Side-chain changes in a minibinder modelled against a FAS1-like dehydratase domain-containing protein

The target was a FAS1-like dehydratase domain-containing protein from Actinomycetota, represented by this sequence: MPMNQSLKGKEYQEVSFPVERDRVVQFADAIGERNPLYRDAEAAKAAGYGEQLAPPTFVTVMQIMTSGQVVLDQELGLNYMMVVHGEQEYEWRRPVVVGDVLKAVPRIADIYAKGPNEFLVIEADIKDASGETVVVARSTLLSRGTASSGG

The starting design was a minibinder of 63 residues: MSEFMRFLILTLMLIARLIHEAVRPYGLKPRYRVKLIVEVERLPDGGVHVEIDPEVEEVPPLR

Here is the predicted structure of the unmutated complex.
Amino acid sequence: MPMNQSLKGKEYQEVSFPVERDRVVQFADAIGERNPLYRDAEAAKAAGYGEQLAPPTFVTVMQIMTSGQVVLDQELGLNYMMVVHGEQEYEWRRPVVVGDVLKAVPRIADIYAKGPNEFLVIEADIKDASGETVVVARSTLLSRGTASSGG
Amino acid sequence: MSEFMRFLILTLMLIARLIHEAVRPYGLKPRYRVKLIVEVERLPDGGVHVEIDPEVEEVPPLR
């Protein structure tokens, strides 16, 4: 069963994501990153930064809440048995720091077919409290063999 | 459904680790873009091959 292409452009609920020190340290542990810049505000200040940094990929924690809304949308008709993560793209405009409050409205940027496969592009423009883009996140999910009714 | 969400979370954590390792040589640059291509191929014996190829690009400053 093909995905519902009428949902192209659909926006979901805004996610508000405060960047807290203990969550940053837990994430750094999970990815095996021991650099003090991500663990210790004094180390970050000594290195010339104003605040303790989050690892660049810390925003994946937020993606669970943004992309999760899209993939769980039953109107989309995503066939979970056929889906793989095809591409993941991030464009950082600045480092994420402890104390940021990140906000994003996830949206379906595109749904298309290529050959036997379908593609779902999910985009989140992740902004700080002032409304300035911090990171743009794009996920492309591949739905294998679902471009035609094959049920 | 909860199995798919667990798979999604694990996949995102794997992606996070792979991208983090790919960007480490570039340091904490002010602006860059990373694209991770994940390719899945079914093999003739019924197995699955997963290929991961990170691309890192520094993005020019905005005007």

The site had two adjoining parts. A target strand running from Val83 to Trp92 paired with a binder strand through backbone hydrogen bonds, while the binder's helix lay against a surface that included target Phe27, Ile31, Thr60, Ile64 and Leu72. All structures and effects on binding described here were computed, and none was measured. Each mutant was made from the best design so far, the incumbent, and compared with it.

The first mutant combined Leu36Gln and Arg42Tyr in the binder's strand. Leu36 had paired through its backbone with target Gln88, and Arg42 had sat near the like charge of target Arg144. The predicted effect was neutral, and the starting design was retained. Gln36 kept the backbone bond and Tyr42 found no steady partner, so removing a possible repulsion brought no evident benefit in this combination.

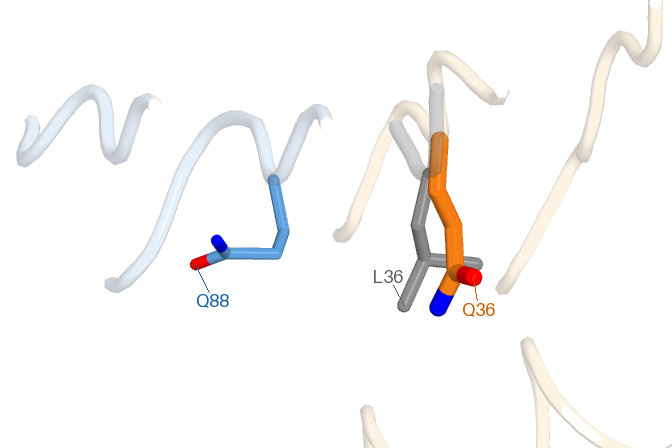
Leu36Gln beside target Gln88, with the old side chain in gray, the new one in orange and the target in blue. These views use one predicted model apiece and draw its polar contacts as dashes; only those that persist from model to model count as bonds in the text.

Lys35Tyr and Leu62Lys were tried together. On the binder's strand, Lys35 had formed a salt bridge with target Glu87, while the loop residue Leu62 had rested against target Arg93. The mutant came out behind in the prediction and could not be placed reliably on the target. Losing the salt bridge or bringing a lysine near an arginine could each have been responsible.

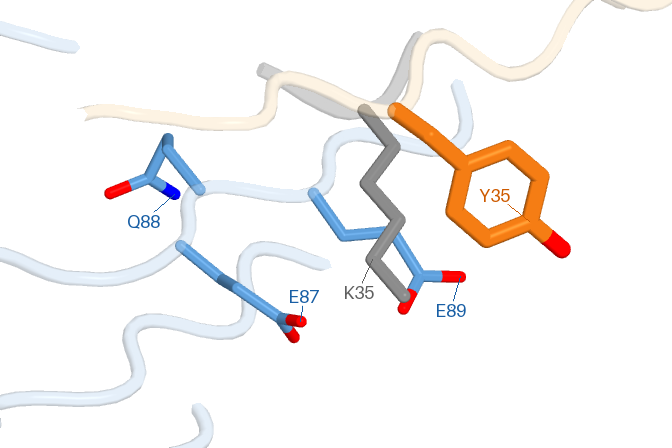
Lys35Tyr with target Glu87, Gln88 and Glu89.

Arg31Tyr replaced a binder loop residue that had made a salt bridge with target Glu91 while lying against the positively charged target Arg93. The modelled interface was about as good as before. Tyr31 still leaned on Arg93, and the loss of an attraction may have offset the relief of a repulsion.

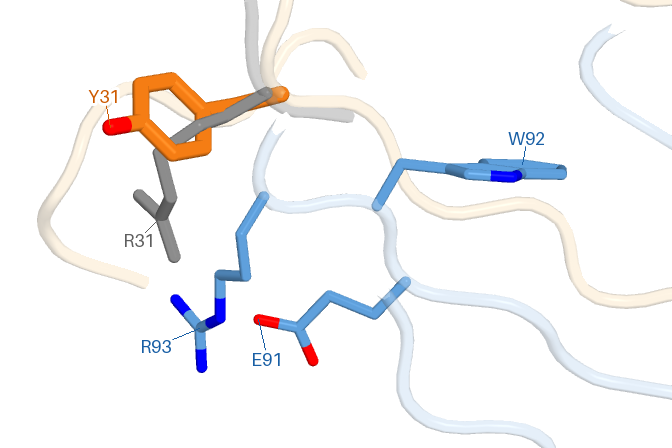
Arg31Tyr with target Glu91, Trp92 and Arg93.

Val40Thr put a hydroxyl on the binder's strand where valine had touched target Val84. This mutant drew level with the incumbent in the prediction. Thr40 exchanged that contact for a hydrogen bond to the backbone of target His85, apparently an even trade.

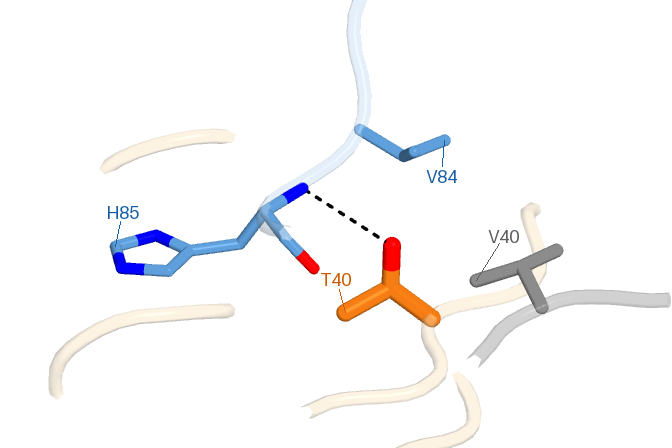
Val40Thr near target Val84 and His85, with the old binder laid onto the new pose.

In the binder's helix, Met13Leu altered a residue that had lain against target Phe27. The prediction barely moved. Leu13 made no lasting contact, which suggested that the methionine's reach to the ring contributed little.

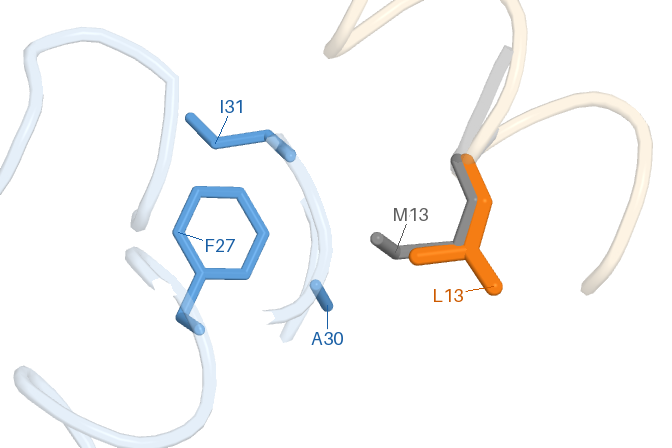
Met13Leu with target Phe27, Ala30 and Ile31.

Pro30Trp enlarged a binder loop residue that had only grazed target Trp92, Arg93 and Arg94. The predicted effect was negligible. Despite its size, the new ring found no stable place on the target.

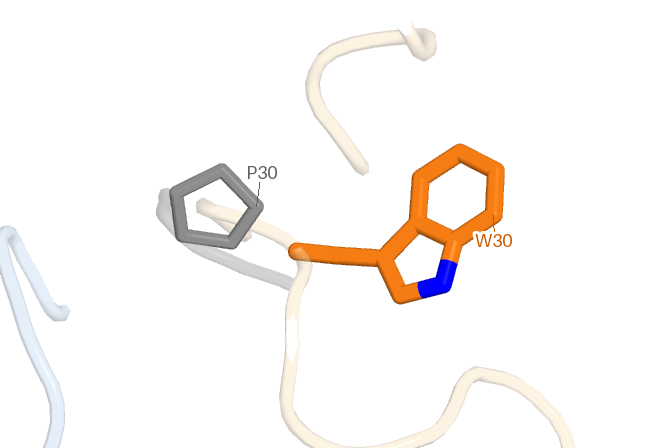
Pro30Trp, with no target residue close enough to be drawn.

Val34Tyr changed a binder strand residue that had paired with the backbone of target Tyr90 and touched target Trp92. The modelled interface neither improved nor deteriorated. Tyrosine preserved both interactions, as might be expected where the pairing relied on main-chain atoms.

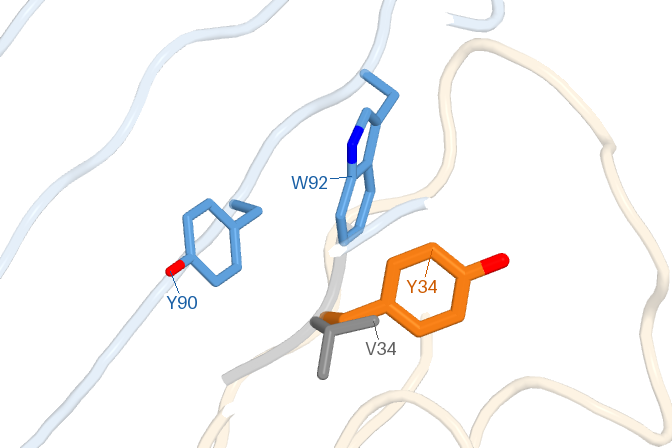
Val34Tyr with target Tyr90 and Trp92.

Ile19Arg introduced a charge into the binder's helix, where isoleucine had nestled among target Thr57, Gln88 and Tyr90. The predicted effect was negative, and no dependable pose emerged. A long, charged side chain was probably hard to accommodate in a space suited to a compact nonpolar one.

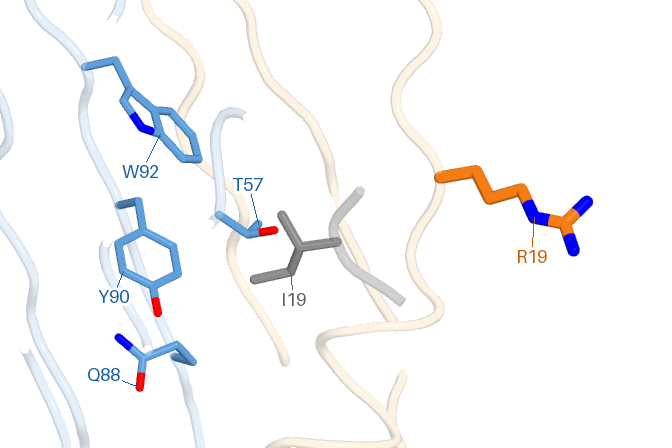
Ile19Arg laid onto the earlier design's pose, with target Thr57, Gln88, Tyr90 and Trp92.

Leu28Trp affected a binder loop residue that had contacted target Tyr49 and Leu53. The mutant came out even in the prediction, so the starting design was still the incumbent. Trp28 spread across target Leu53, Pro56, Trp92, Arg94 and Pro95, but the broader contact gave no advantage.

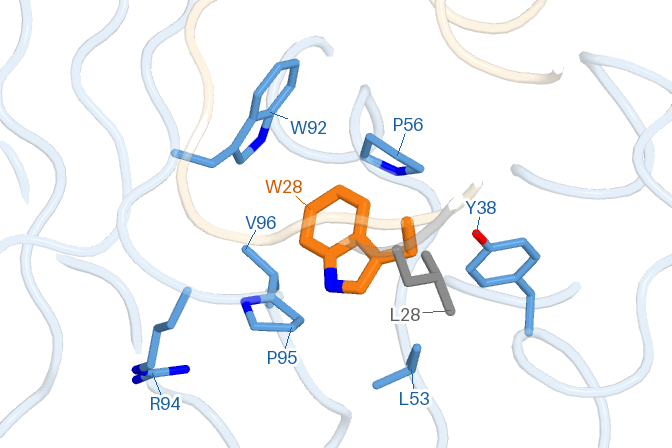
Leu28Trp with target residues including Leu53, Pro56, Trp92, Arg94 and Pro95.

The next mutant paired Leu12Tyr in the binder's helix with Val59Leu in a loop. Leu12 had touched target Gln63 and Ile64, and Val59 had touched target Glu91. The modelled interface improved, and both changes were carried forward. Tyr12 lay against target Thr60, Gln63, Ser67 and His85 and hydrogen-bonded to Ser67 and Ser139, whereas Leu59 simply kept the Glu91 contact. A ring that filled space and offered a hydroxyl to the serines seemed the likelier cause, although neither change was tested alone.

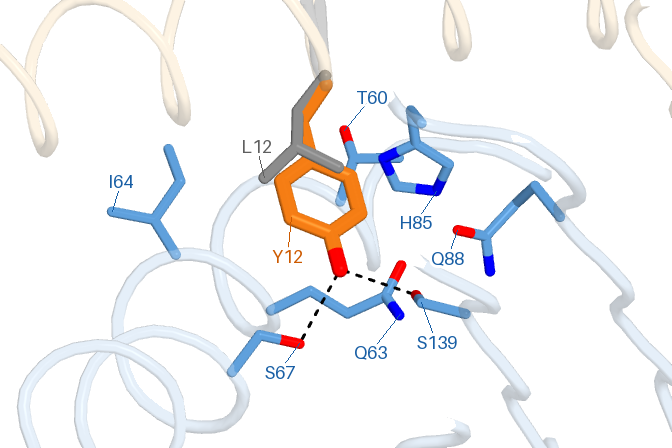
Leu12Tyr among target Thr60, Gln63, Ile64, Ser67, His85, Gln88 and Ser139.

Ile9Trp and Tyr12Asp were then made in the new incumbent's helix. Ile9 had rested on target Ile64, and Tyr12 had bonded to the target serines. This pair came out behind in the prediction. Trp9 had no steady contact, and Asp12 only brushed target Thr60, Gln63 and His85. Aspartate was presumably too short to replace tyrosine, though the lost packing at binder position 9 may also have mattered.

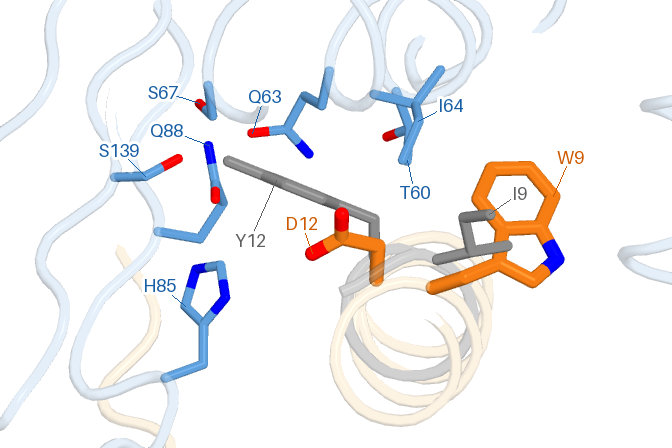
Tyr12Asp and Ile9Trp with target residues including Thr60, Gln63, Ile64, Ser67 and His85.

Leu8Asn in the binder's helix was combined with Arg33Tyr in its strand. Leu8 had lightly touched target Gly68 and Val71, and Arg33 had lain against target Glu91. The modelled interface deteriorated. Asn8 barely reached target Ser67, Tyr33 barely reached Glu91, and binder Phe4, Tyr12 and Ile19 all lost some packing. A polar residue at position 8 may have unsettled the helix, but this mutant could not separate the two changes.

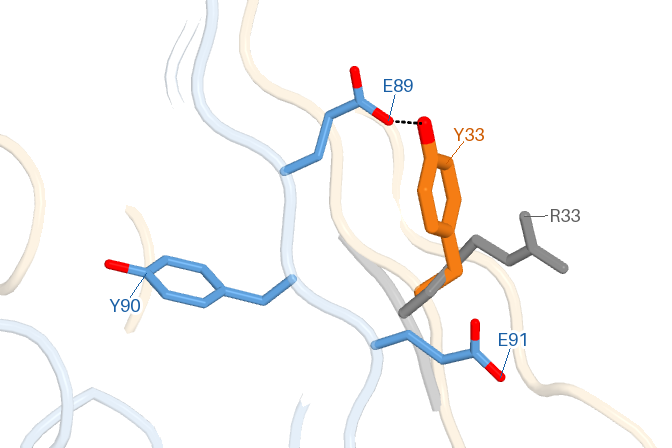
Arg33Tyr with target Glu89, Tyr90 and Glu91.

Ile19Asn and Leu62Trp revisited two binder positions, the first packed against target Thr57, Gln88 and Tyr90 and the second against target Arg93. The predicted effect was strongly negative, with no credible pose. The tryptophan could have contributed, but the result agreed with Ile19Arg in suggesting that position 19 needed a nonpolar side chain.

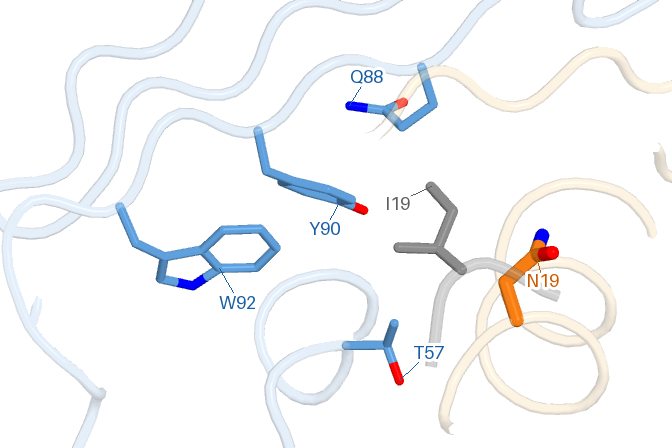
Ile19Asn with target Thr57, Gln88, Tyr90 and Trp92.

Leu36Ala shortened the binder strand residue whose backbone had paired with target Gln88. The mutant came out far ahead in the prediction and became the incumbent. Ala36 kept that bond, while binder Val38 gained contact with target Glu87 and binder Val40 with target Val84. A small side chain may have let the strands settle together, which would also fit the lack of benefit from glutamine, a residue close to leucine in size.

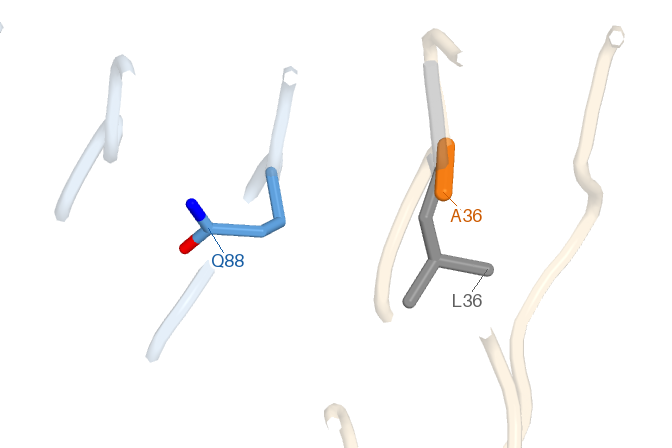
Leu36Ala beside target Gln88.

Pro30Asp and Ala36His followed. Binder Pro30 had made only glancing contact with target Trp92, Arg93 and Arg94, and Ala36 had held the backbone bond to target Gln88. The modelled interface deteriorated sharply. Asp30 had no steady partner, while His36 kept the bond and pressed against Gln88, and binder Val34 lost its packing with target Tyr90. Renewed bulk at position 36 was a plausible cause, although replacing the loop's proline with a charged residue could have added to it.

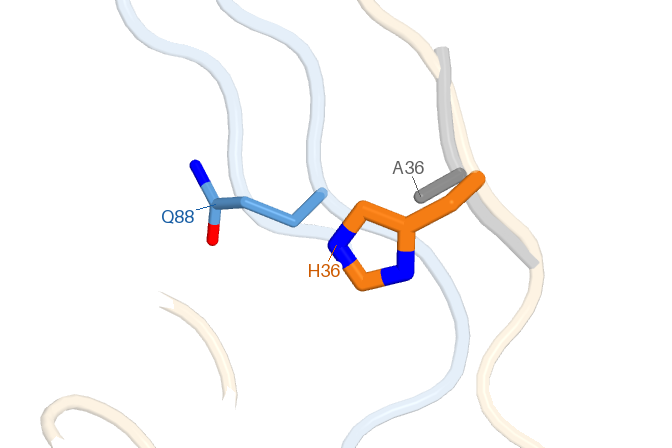
Ala36His beside target Gln88.

Met5Tyr and Ile9Met altered successive turns of the binder's helix, which had touched target Leu72 and Ile64, respectively. Their predicted effect was neutral, and neither was kept. Tyr5 shifted to target Ile64 and Gly68 and hydrogen-bonded to the Ile64 backbone, while Met9 stayed on Ile64. The new contacts appeared to be worth about as much as the old.

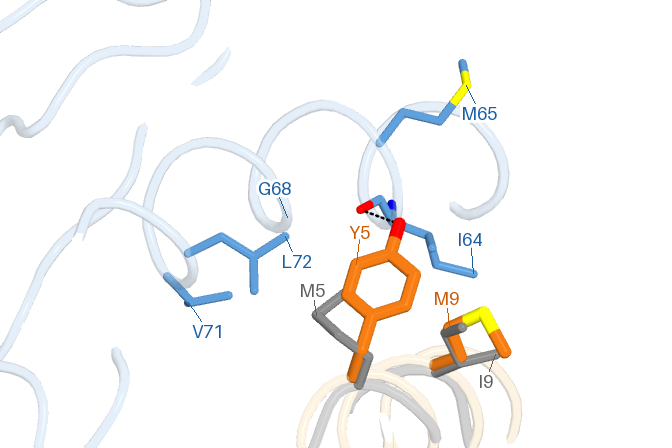
Met5Tyr and Ile9Met with target Ile64, Met65, Gly68, Val71 and Leu72.

Arg17Val was made together with Ile37His. Arg17, in the binder's helix, had lain against target Ile31, and Ile37, in its strand, had skimmed target Gly86. The mutant fell behind in the prediction. Both new residues kept those contacts, but binder Met13 lost target Phe27 and binder Ile19 lost target Tyr90, amid other shifts. The local contacts did not explain the result, though valine's weak preference for helices may have played a part.

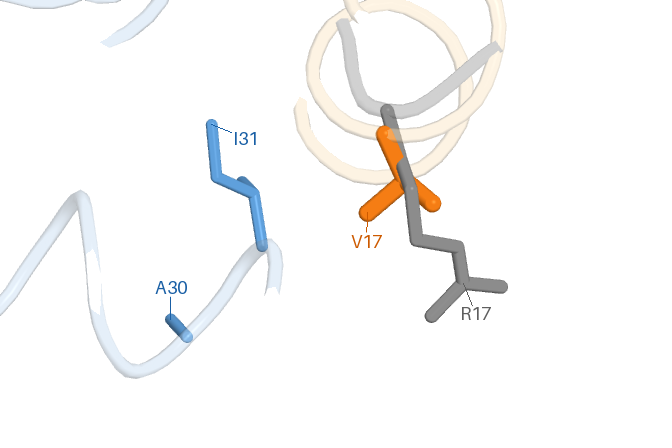
Arg17Val with target Ala30 and Ile31.

Ile37Lys placed a charge at the same binder strand position, where isoleucine had scarcely met target Gly86. The modelled interface held steady. Lys37 only grazed target Gly86 and Glu87 and formed no salt bridge, suggesting a peripheral role for this side chain.

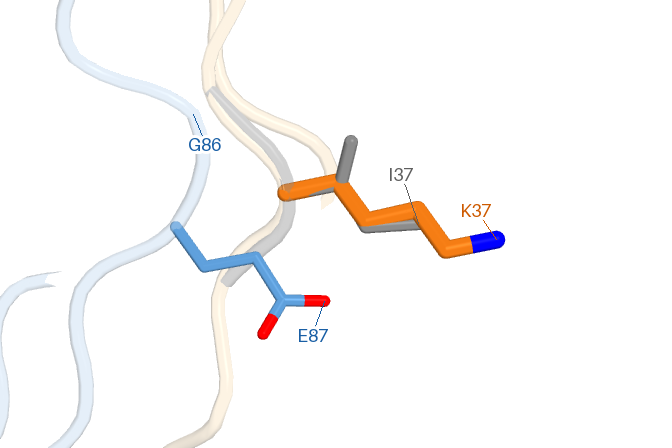
Ile37Lys with target Gly86 and Glu87.

Arg33Tyr was also made alone, replacing the binder arginine that had rested on target Glu91. The predicted effect was neutral, and the incumbent stood. Tyr33 lay against target Glu89 and Glu91 and hydrogen-bonded to Glu89. This tolerance pointed to Leu8Asn as the likelier liability in the earlier pair, although that mutant had lacked Ala36.

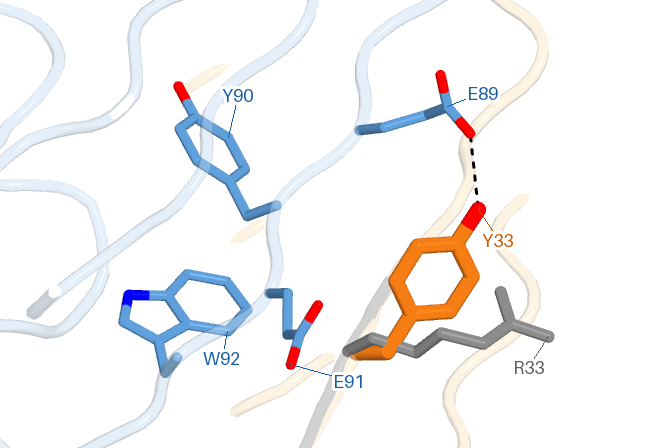
Arg33Tyr with target Glu89, Tyr90, Glu91 and Trp92.

The best design overall carried Leu12Tyr, Leu36Ala and Val59Leu. Its interface was modelled with confidence, and it came out far ahead of the start in the prediction. Its sequence was: MSEFMRFLILTYMLIARLIHEAVRPYGLKPRYRVKAIVEVERLPDGGVHVEIDPEVEELPPLR

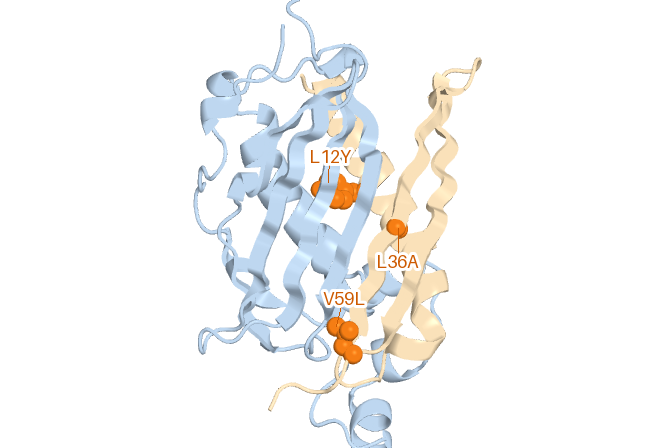
The whole final complex, with the target in pale blue, the binder in pale orange and the side chains that differ from the start as orange spheres.

Taken together, the predictions favored a binder that joined strand pairing to a closely fitted helix. The backbones of binder Tyr32, Val34, Ala36 and Val38 paired with target Trp92, Tyr90, Gln88 and Gly86, respectively. Along this strand the clearest preference was for a small side chain at position 36. On the helix, the favored residues were a nonpolar isoleucine at 19 and, on the evidence of paired changes, a tyrosine at 12 that reached target Ser67 and Ser139, and probably a hydrophobic residue at 8. Binder Phe4, Ile15 and Ala16 supplied further packing, and binder His20 and Arg24 engaged target Glu33, but these positions were never varied.

The predictions argued against charged or polar residues at binder position 19. Less certainly, because the changes came in pairs, they disfavored histidine at 36, aspartate at 12, asparagine at 8, valine at 17 and replacement of Leu62. Larger aromatic residues at binder positions 28, 30, 31, 33 and 34 were tolerated without predicted gain, so added bulk or contact alone was not enough to improve the modelled interface.